The target was the bacterial phosphohistidine phosphatase SixA.

Target sequence: MRLYLVQHGEAHPEQVDPSRPLTEKGRKDVSKVAKFLEEAGIQIDTVWHSTKTRAIQTAEILAEAIKAKNIEQKEGLTPNDSVGTFKEELASREKDLMIVGHLPFLQKLASLLLTGSESQDLVAFQQAGIVCLEREQGKWQITWMIIPELIA

Starting minibinder sequence: MSEEERKRRRRRRILEFQQEARREIRELFRRMGIDSPEEEQEALTALFQMANEYLKQYGNTEEGFVTVRRMIRRYLDALAEALEER

Computed backbone of the complex, before any changes:
Amino acid sequence: MRLYLVQHGEAHPEQVDPSRPLTEKGRKDVSKVAKFLEEAGIQIDTVWHSTKTRAIQTAEILAEAIKAKNIEQKEGLTPNDSVGTFKEELASREKDLMIVGHLPFLQKLASLLLTGSESQDLVAFQQAGIVCLEREQGKWQITWMIIPELIA
Amino acid sequence: MSEEERKRRRRRRILEFQQEARREIRELFRRMGIDSPEEEQEALTALFQMANEYLKQYGNTEEGFVTVRRMIRRYLDALAEALEER
Repeated sequence: MRLYLVQHGEAHPEQVDPSRPLTEKGRKDVSKVAKFLEEAGIQIDTVWHSTKTRAIQTAEILAEAIKAKNIEQKEGLTPNDSVGTFKEELASREKDLMIVGHLPFLQKLASLLLTGSESQDLVAFQQAGIVCLEREQGKWQITWMIIPELIA
Repeated sequence: MSEEERKRRRRRRILEFQQEARREIRELFRRMGIDSPEEEQEALTALFQMANEYLKQYGNTEEGFVTVRRMIRRYLDALAEALEER
């Protein structure tokens, strides 16, 4: 089972727009990553995203490129939500999944899955970046990670 | 070669590069008989993050990929030496 963890693209600060939508740069970065996924032939049926506008917009762009059939707003994916319940849900999941969310949530989730401790600062996420994890025989491994700056 | 074809080739190289490096770390831990998933994931994550930083610095050129591959080899050699000293 493959898990794709995505930090939302660059968003406007709250002072500029209270809903904090993606900036022009944020949309361009997410679109680069979307093109990368499409060309790699990566298809993911299900996308979970947080309630935040920046996560919704990021998920919408990526979902088209990966031909997602199920795009779901999930409670419990905001920056400071607990990661423990998602570990249990993900442990039994067989279908590939993309999660579009935030820091520190994604960093804590990745550390928890990879090492058993959410308190390690193991994985450095970047906005519009993707970290790919794979569960094989009940164990999680990092398989690759991509940031938009690598994609011309 | 068109600009789009060059971009597509560079994108493919990023994944191939990371998969090659991942295979080398997994083989190293297997060869040393080290059963520590946590240490292996720390090494893999450090490698991917280092590779991404070097690719940002040196760019997606032929010379850049040669430079980054050499730096990854040095990391793998240092890791192997550190594991042997345990």

All structures and mutation effects described here were inferred from computed predictions rather than measured.

## Variant 1: P37H

P37, in the binder's second helix, made no steady contact with the target. Replacing it with histidine was predicted to be helpful. H37 packed against the target's K139 and hydrogen-bonded to the backbone of W140, so the gain probably came from giving an idle position a ring that could do both. This variant became the parent sequence.

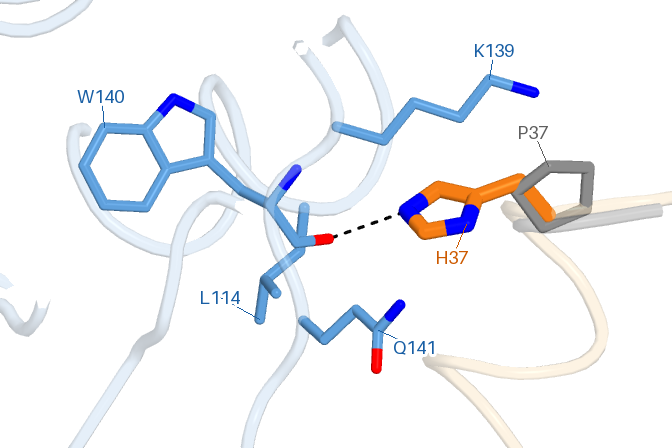
P37H beside the target's L114, K139, W140 and Q141, with the old side chain gray, the new one orange and target residues blue. The close-ups each come from a single predicted structure, whose polar contacts are dashed; the text goes by what most predictions agree on, which may be fewer bonds.

## Variant 2: Q41F+L44W

In helix 2, Q41 lay against the target's L114 and Q141 and hydrogen-bonded to the backbone of I142, while L44 packed on I142. Placing aromatic rings at both positions was predicted to be very harmful, and the parent sequence was kept. The binder could not be placed reliably on the target. Crowding and the loss of glutamine's hydrogen-bonding amide were plausible causes, but neither mutation could be blamed alone.

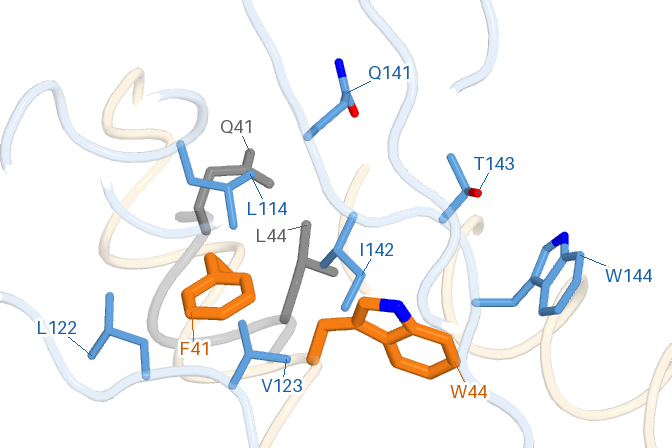
Q41F+L44W with target residues including L114, Q141 and I142.

## Variant 3: Q41L+F48Y+Q49M

Besides Q41, with its bond to the target's I142, this variant changed two more helix 2 residues. F48 rested on the target strand from I142 to M145, and Q49 touched M145 and bonded to the backbone of A124.

The combination was predicted to be strongly harmful and was dropped. Y48 kept the strand packing and added backbone hydrogen bonds to I142 and T143. However, L41 only packed on the target's L114 and L122, and M49 had no lasting contact. The tyrosine's new bonds apparently did not make up for those lost with the two glutamines.

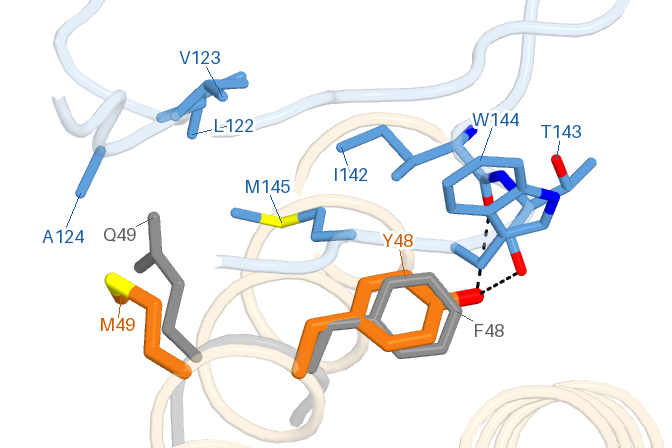
F48Y and Q49M with the target's A124 and I142 through M145.

## Variant 4: R10Y+I14Y+R26K

In helix 1, R10 grazed the target's L150 and A152, I14 packed on L150, and R26 formed a salt bridge with E136. Together the mutations were predicted to be harmless but no improvement, so the parent sequence stood.

Y10 bonded to the target's L150 backbone, Y14 packed on I146 and L150 and bonded to the I147 backbone, and K26 bonded to Q141. These gains may have been offset by losing the salt bridge and the hydrogen bonds of binder residues E38 and N52.

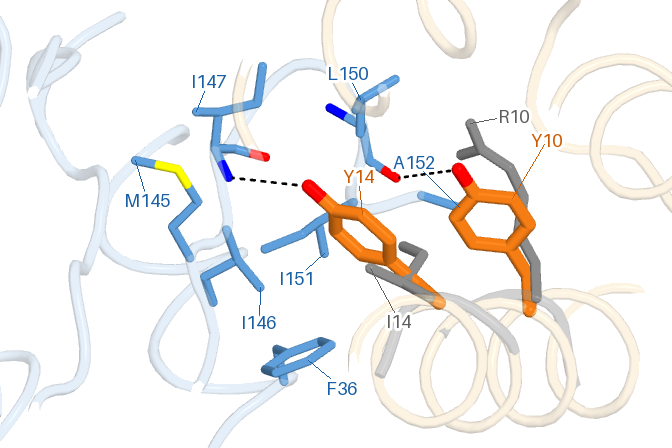
I14Y and R10Y near the target's I146, I147, L150 and A152.

## Variant 5: R22Y+F48A

R22, in helix 1, hydrogen-bonded to the target's Q141 and the I142 backbone and packed on T143. F48 covered the same strand from helix 2. This pair was predicted to be very harmful and was discarded. Y22 packed along I142 to W144 but made neither bond, while A48 reached only M145. Losing polar anchoring, aromatic coverage or both could have explained the result.

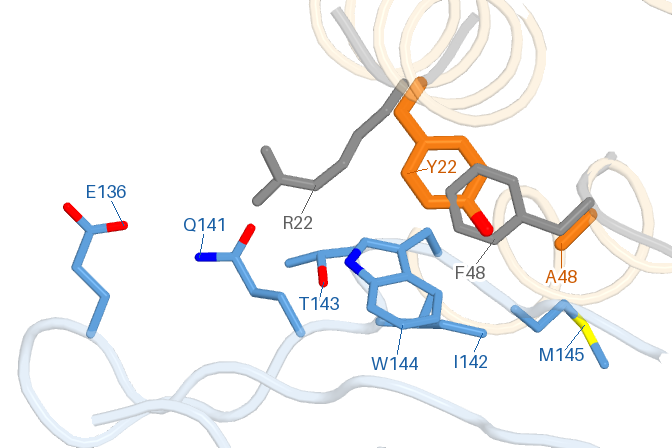
R22Y+F48A along the target's Q141 through M145.

## Variant 6: K7R

K7, early in helix 1, packed on the target's last residue, A152. Arginine was predicted to be neutral here, leaving the parent sequence unchanged. R7 held no steady contact, which suggested that the lysine's touch on A152 had contributed little.

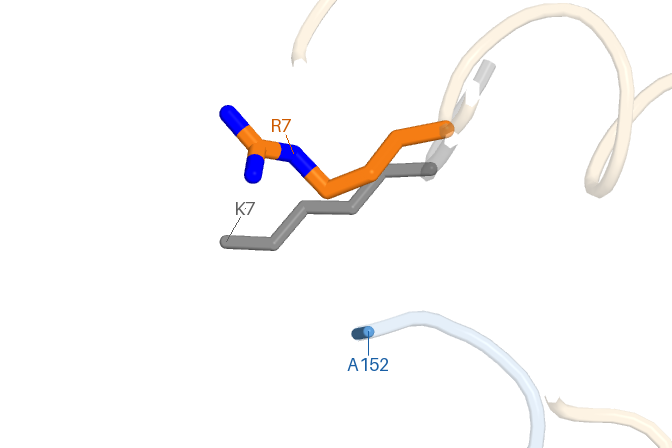
K7R near the target's A152.

## Variant 7: K7G+Q41Y

These mutations replaced the lysine touching the target's A152 and the glutamine bonded to its I142 backbone. They were predicted to be severely harmful and were not kept. As in variant 2, a design with a ring at position 41 yielded no trustworthy binding arrangement. That cast suspicion on the tyrosine, although glycine could also have destabilized helix 1.

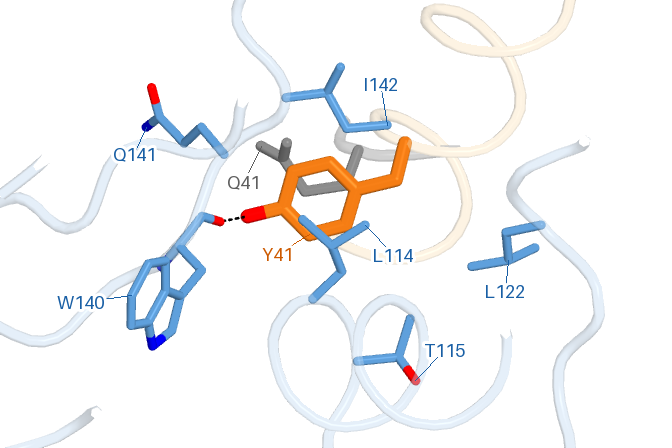
Q41Y among the target's L114, L122, Q141 and I142.

## Variant 8: H37F

The binder's H37 packed on the target's K139 and bonded to the W140 backbone. Phenylalanine in its place was predicted to be very harmful, so histidine stayed. F37 packed more widely, on K139, W140 and Q141, but its ring could not form the hydrogen bond. This single mutation suggested that the site needed histidine's polarity or smaller size more than extra hydrophobic surface.

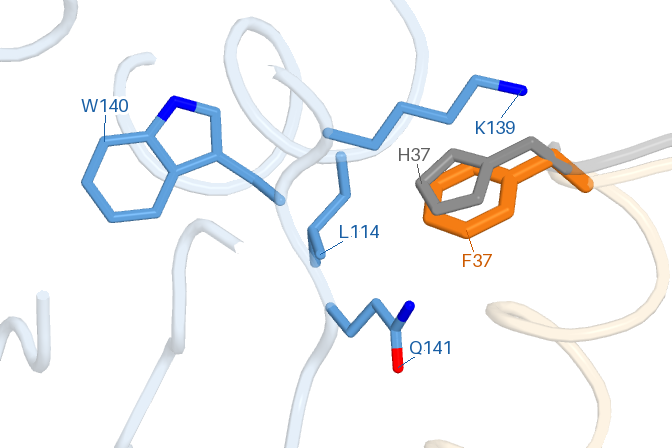
H37F beside the target's K139, W140 and Q141.

## Variant 9: K7V+Q41I+T45I

K7 touched the target's A152, Q41 bonded to the I142 backbone, and T45, a helical turn beyond Q41, packed on L122, V123 and I142. The three nonpolar replacements were predicted to be harmful and were set aside.

V7 only brushed A152, and I45 kept the threonine's partners. I41 still packed on the target's L114 and Q141 but lacked the backbone bond, a likely cost. The salt bridge from the binder's E4 to the target's K35 also disappeared.

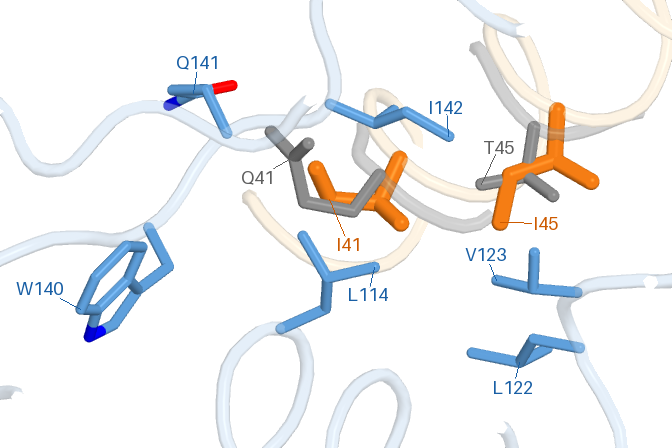
Q41I and T45I with the target's L114, L122, V123, Q141 and I142.

## Variant 10: N52F+N60P

N52, in helix 2, bonded to the target's M145 backbone and packed on L150. N60, in the following loop, had no stable contact. The pair was predicted to be helpful and became the new parent sequence.

F52 gave up the hydrogen bond but spread over the target's M145, I146, I147 and L150, a nonpolar patch well suited to an aromatic ring. P60 scarcely touched L150, though it may have stiffened the loop. The contacts pointed toward phenylalanine as the larger contributor, but it was not tested alone.

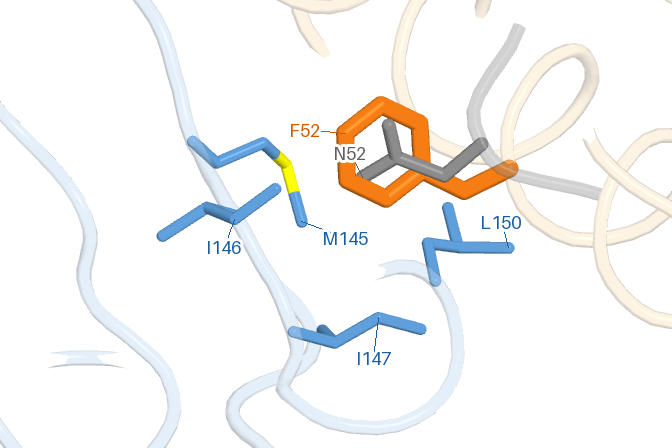
N52F with the target's M145, I146, I147 and L150.

## Variant 11: K7R+E38A+R70Q

K7 rested on the target's A152, E38 in helix 2 packed on T115, and R70 in helix 3 had no steady target contact. This set was predicted to be helpful, and all three mutations entered the parent sequence.

R7 now formed a salt bridge with the target's E39, though it also sat near the like-charged K35. A38 retained the T115 contact, Q70 remained uninvolved, and the binder's R11 gained packing on the target's A40. The new salt bridge may have helped, as may replacing a charge with helix-favoring alanine. Since K7R alone had been neutral in an earlier parent sequence, the source of the gain remained uncertain.

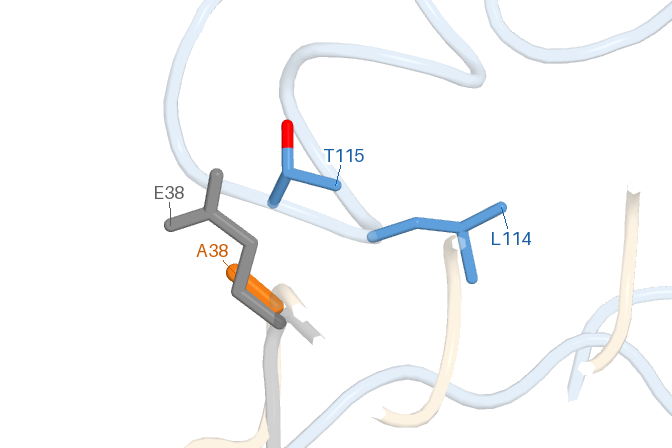
E38A next to the target's L114 and T115.

## Variant 12: R26Q+A38K+L55H

The binder's R26 now bonded to the target's Q141, A38 touched T115, and L55 in helix 2 packed on L150. Changing all three was predicted to be very harmful, and the parent sequence was retained.

Each new residue kept its predecessor's partner, so these contacts did not explain the decline. Elsewhere, the binder's R22 lost its bond to the I142 backbone, and R11 and P60 lost packing contacts. A polar histidine against the target's L150, or a long, charged lysine against T115, may have fitted poorly.

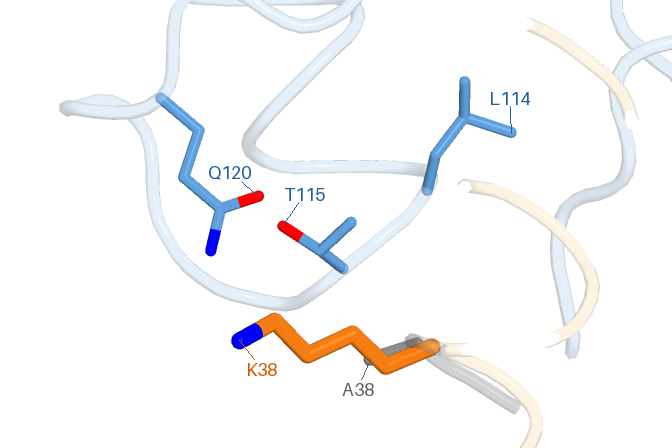
A38K near the target's L114, T115 and Q120.

## Variant 13: Q18Y+Q41A+E42I

Q18, in helix 1, packed on the target's W144 and bonded to the M145 backbone. In helix 2, Q41 bonded to the I142 backbone, while E42 bonded to Q120 and packed on Q120 and L122. The variant was predicted to be strongly harmful and was not carried forward.

Y18 preserved the glutamine's interactions, but A41 made only glancing contact with the target's L114 and W140, and I42 packed on T115 and L122 without a hydrogen bond. The binder's R22 also lost its I142 bond. A weakened polar network was the likeliest explanation, since excess bulk could hardly be the problem with alanine at 41.

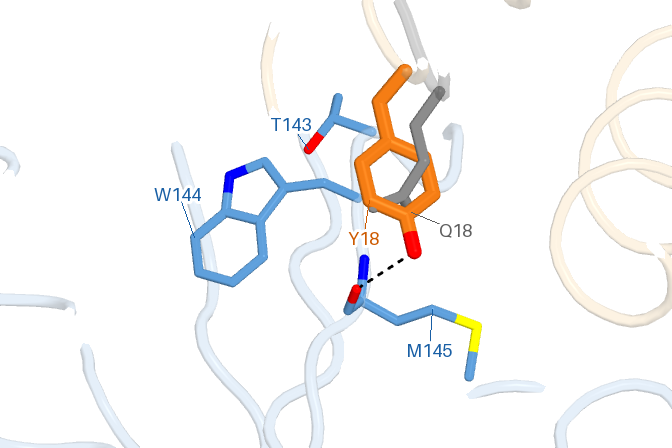
Q18Y with the target's T143, W144 and M145.

## Variant 14: K56N

K56, late in helix 2, packed on the target's I147. Asparagine was predicted to be harmless, with no benefit to justify changing the parent sequence. N56 touched the same residue, suggesting that neither lysine's length nor its charge was needed.

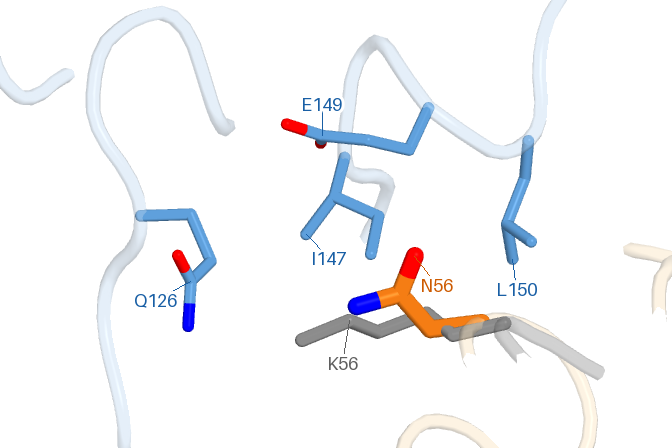
K56N near the target's I147, E149 and L150.

## Variant 15: R22K+H37P

The binder's R22 bonded to the target's Q141 and I142 backbone and packed on T143, while H37 bonded to the W140 backbone and packed on K139 and Q141. Shortening the arginine to lysine and restoring the original proline was predicted to be harmful, so both were rejected.

K22 engaged only Q141, and P37 again lacked steady contact. Undoing variant 1 probably accounted for some of the loss. Lysine, with fewer hydrogen-bond donors than arginine, may have added to it.

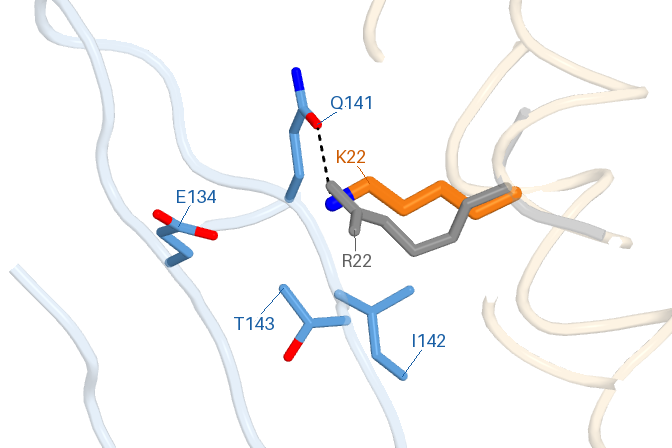
R22K beside the target's Q141, I142 and T143.

## Variant 16: L15M

L15, in helix 1, packed on the target's F36 and W144. The change to methionine was predicted to be neutral, and leucine remained. M15 kept only the W144 contact, so a flexible nonpolar side chain against the tryptophan appeared to suffice.

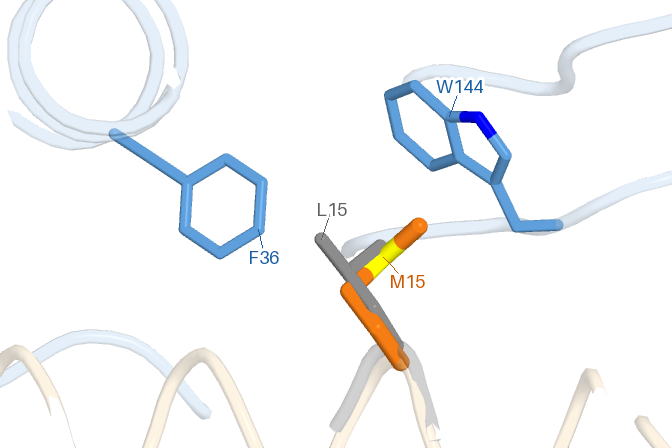
L15M with the target's F36 and W144.

## Variant 17: R7E+R11W

In helix 1, R7 and R11 both formed salt bridges with the target's E39. R7 also lay near K35, while R11 packed on F36, E39 and A40 and bonded to the E39 backbone. Replacing both was predicted to be harmless without being helpful, and the parent sequence stayed.

E7 paired with the target's K35 and touched A152. W11 kept the arginine's packing, added I151 and hydrogen-bonded to E39. The binder's R8 took over the E39 salt bridge, and its E4 paired with K35. This target helix evidently accepted more than one arrangement of charges.

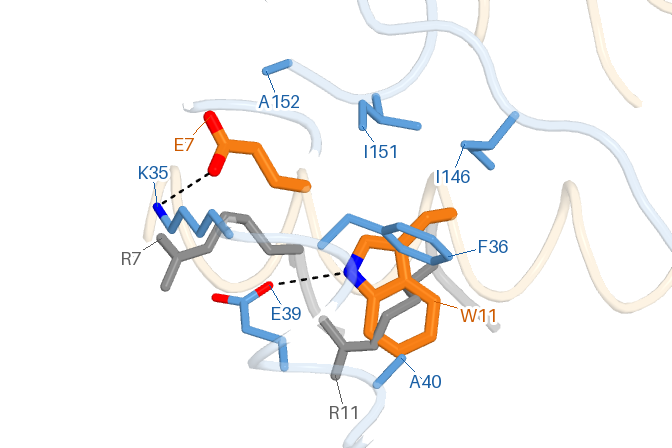
R11W and R7E with target residues including K35, F36, E39, A40 and I151.

## The resulting design

The best design overall was variant 11, carrying K7R+P37H+E38A+N52F+N60P+R70Q. It was predicted to be far better than the starting design, with a confidently modelled interface.

Final sequence: MSEEERRRRRRRRILEFQQEARREIRELFRRMGIDSHAEEQEALTALFQMAFEYLKQYGPTEEGFVTVRQMIRRYLDALAEALEER

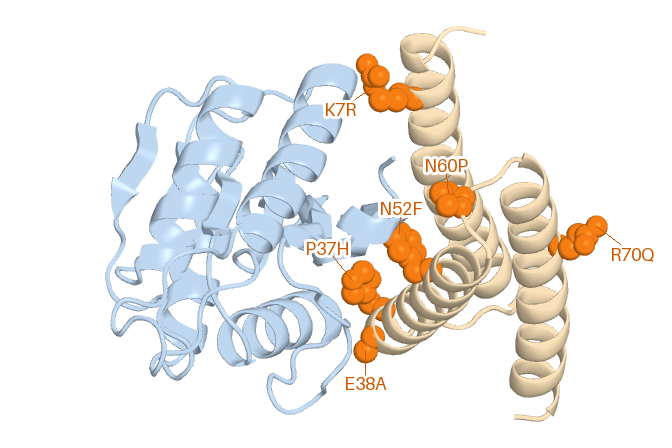
The final complex, with the target pale blue, the binder pale orange and side chains that differ from the start shown as orange spheres.

The predictions favored polar side chains able to hydrogen-bond to the backbone of the target strand from K139 to M145. The binder's H37 bonded to W140, Q41 and R22 to I142, and Q18 to M145. Evidence was most direct for histidine at 37. Every variant that replaced Q41 or R22 also fared worse, although each contained other mutations.

Around these bonds, the predictions favored nonpolar packing: binder L15 or M15 on the target's W144, L44 and F48 on the strand, and F52 and L55 toward the patch ending at L150. Alanine at binder position 38 suited the contact with the target's T115. Positions 7, 10, 11, 14 and 56 tolerated some substitution, with the target's K35 and E39 accepting alternative charge partners.

The main thing the predictions disfavored was exchanging the hydrogen-bonding residues at binder positions 22, 37 and 41 for side chains that merely packed, whether large or small. Variants that shrank F48 or put polar residues at 38 and 55 also did poorly, though those mutations were never isolated. The one backbone bond exchanged for a ring in an improved design was at position 52, where phenylalanine met a broad hydrophobic surface.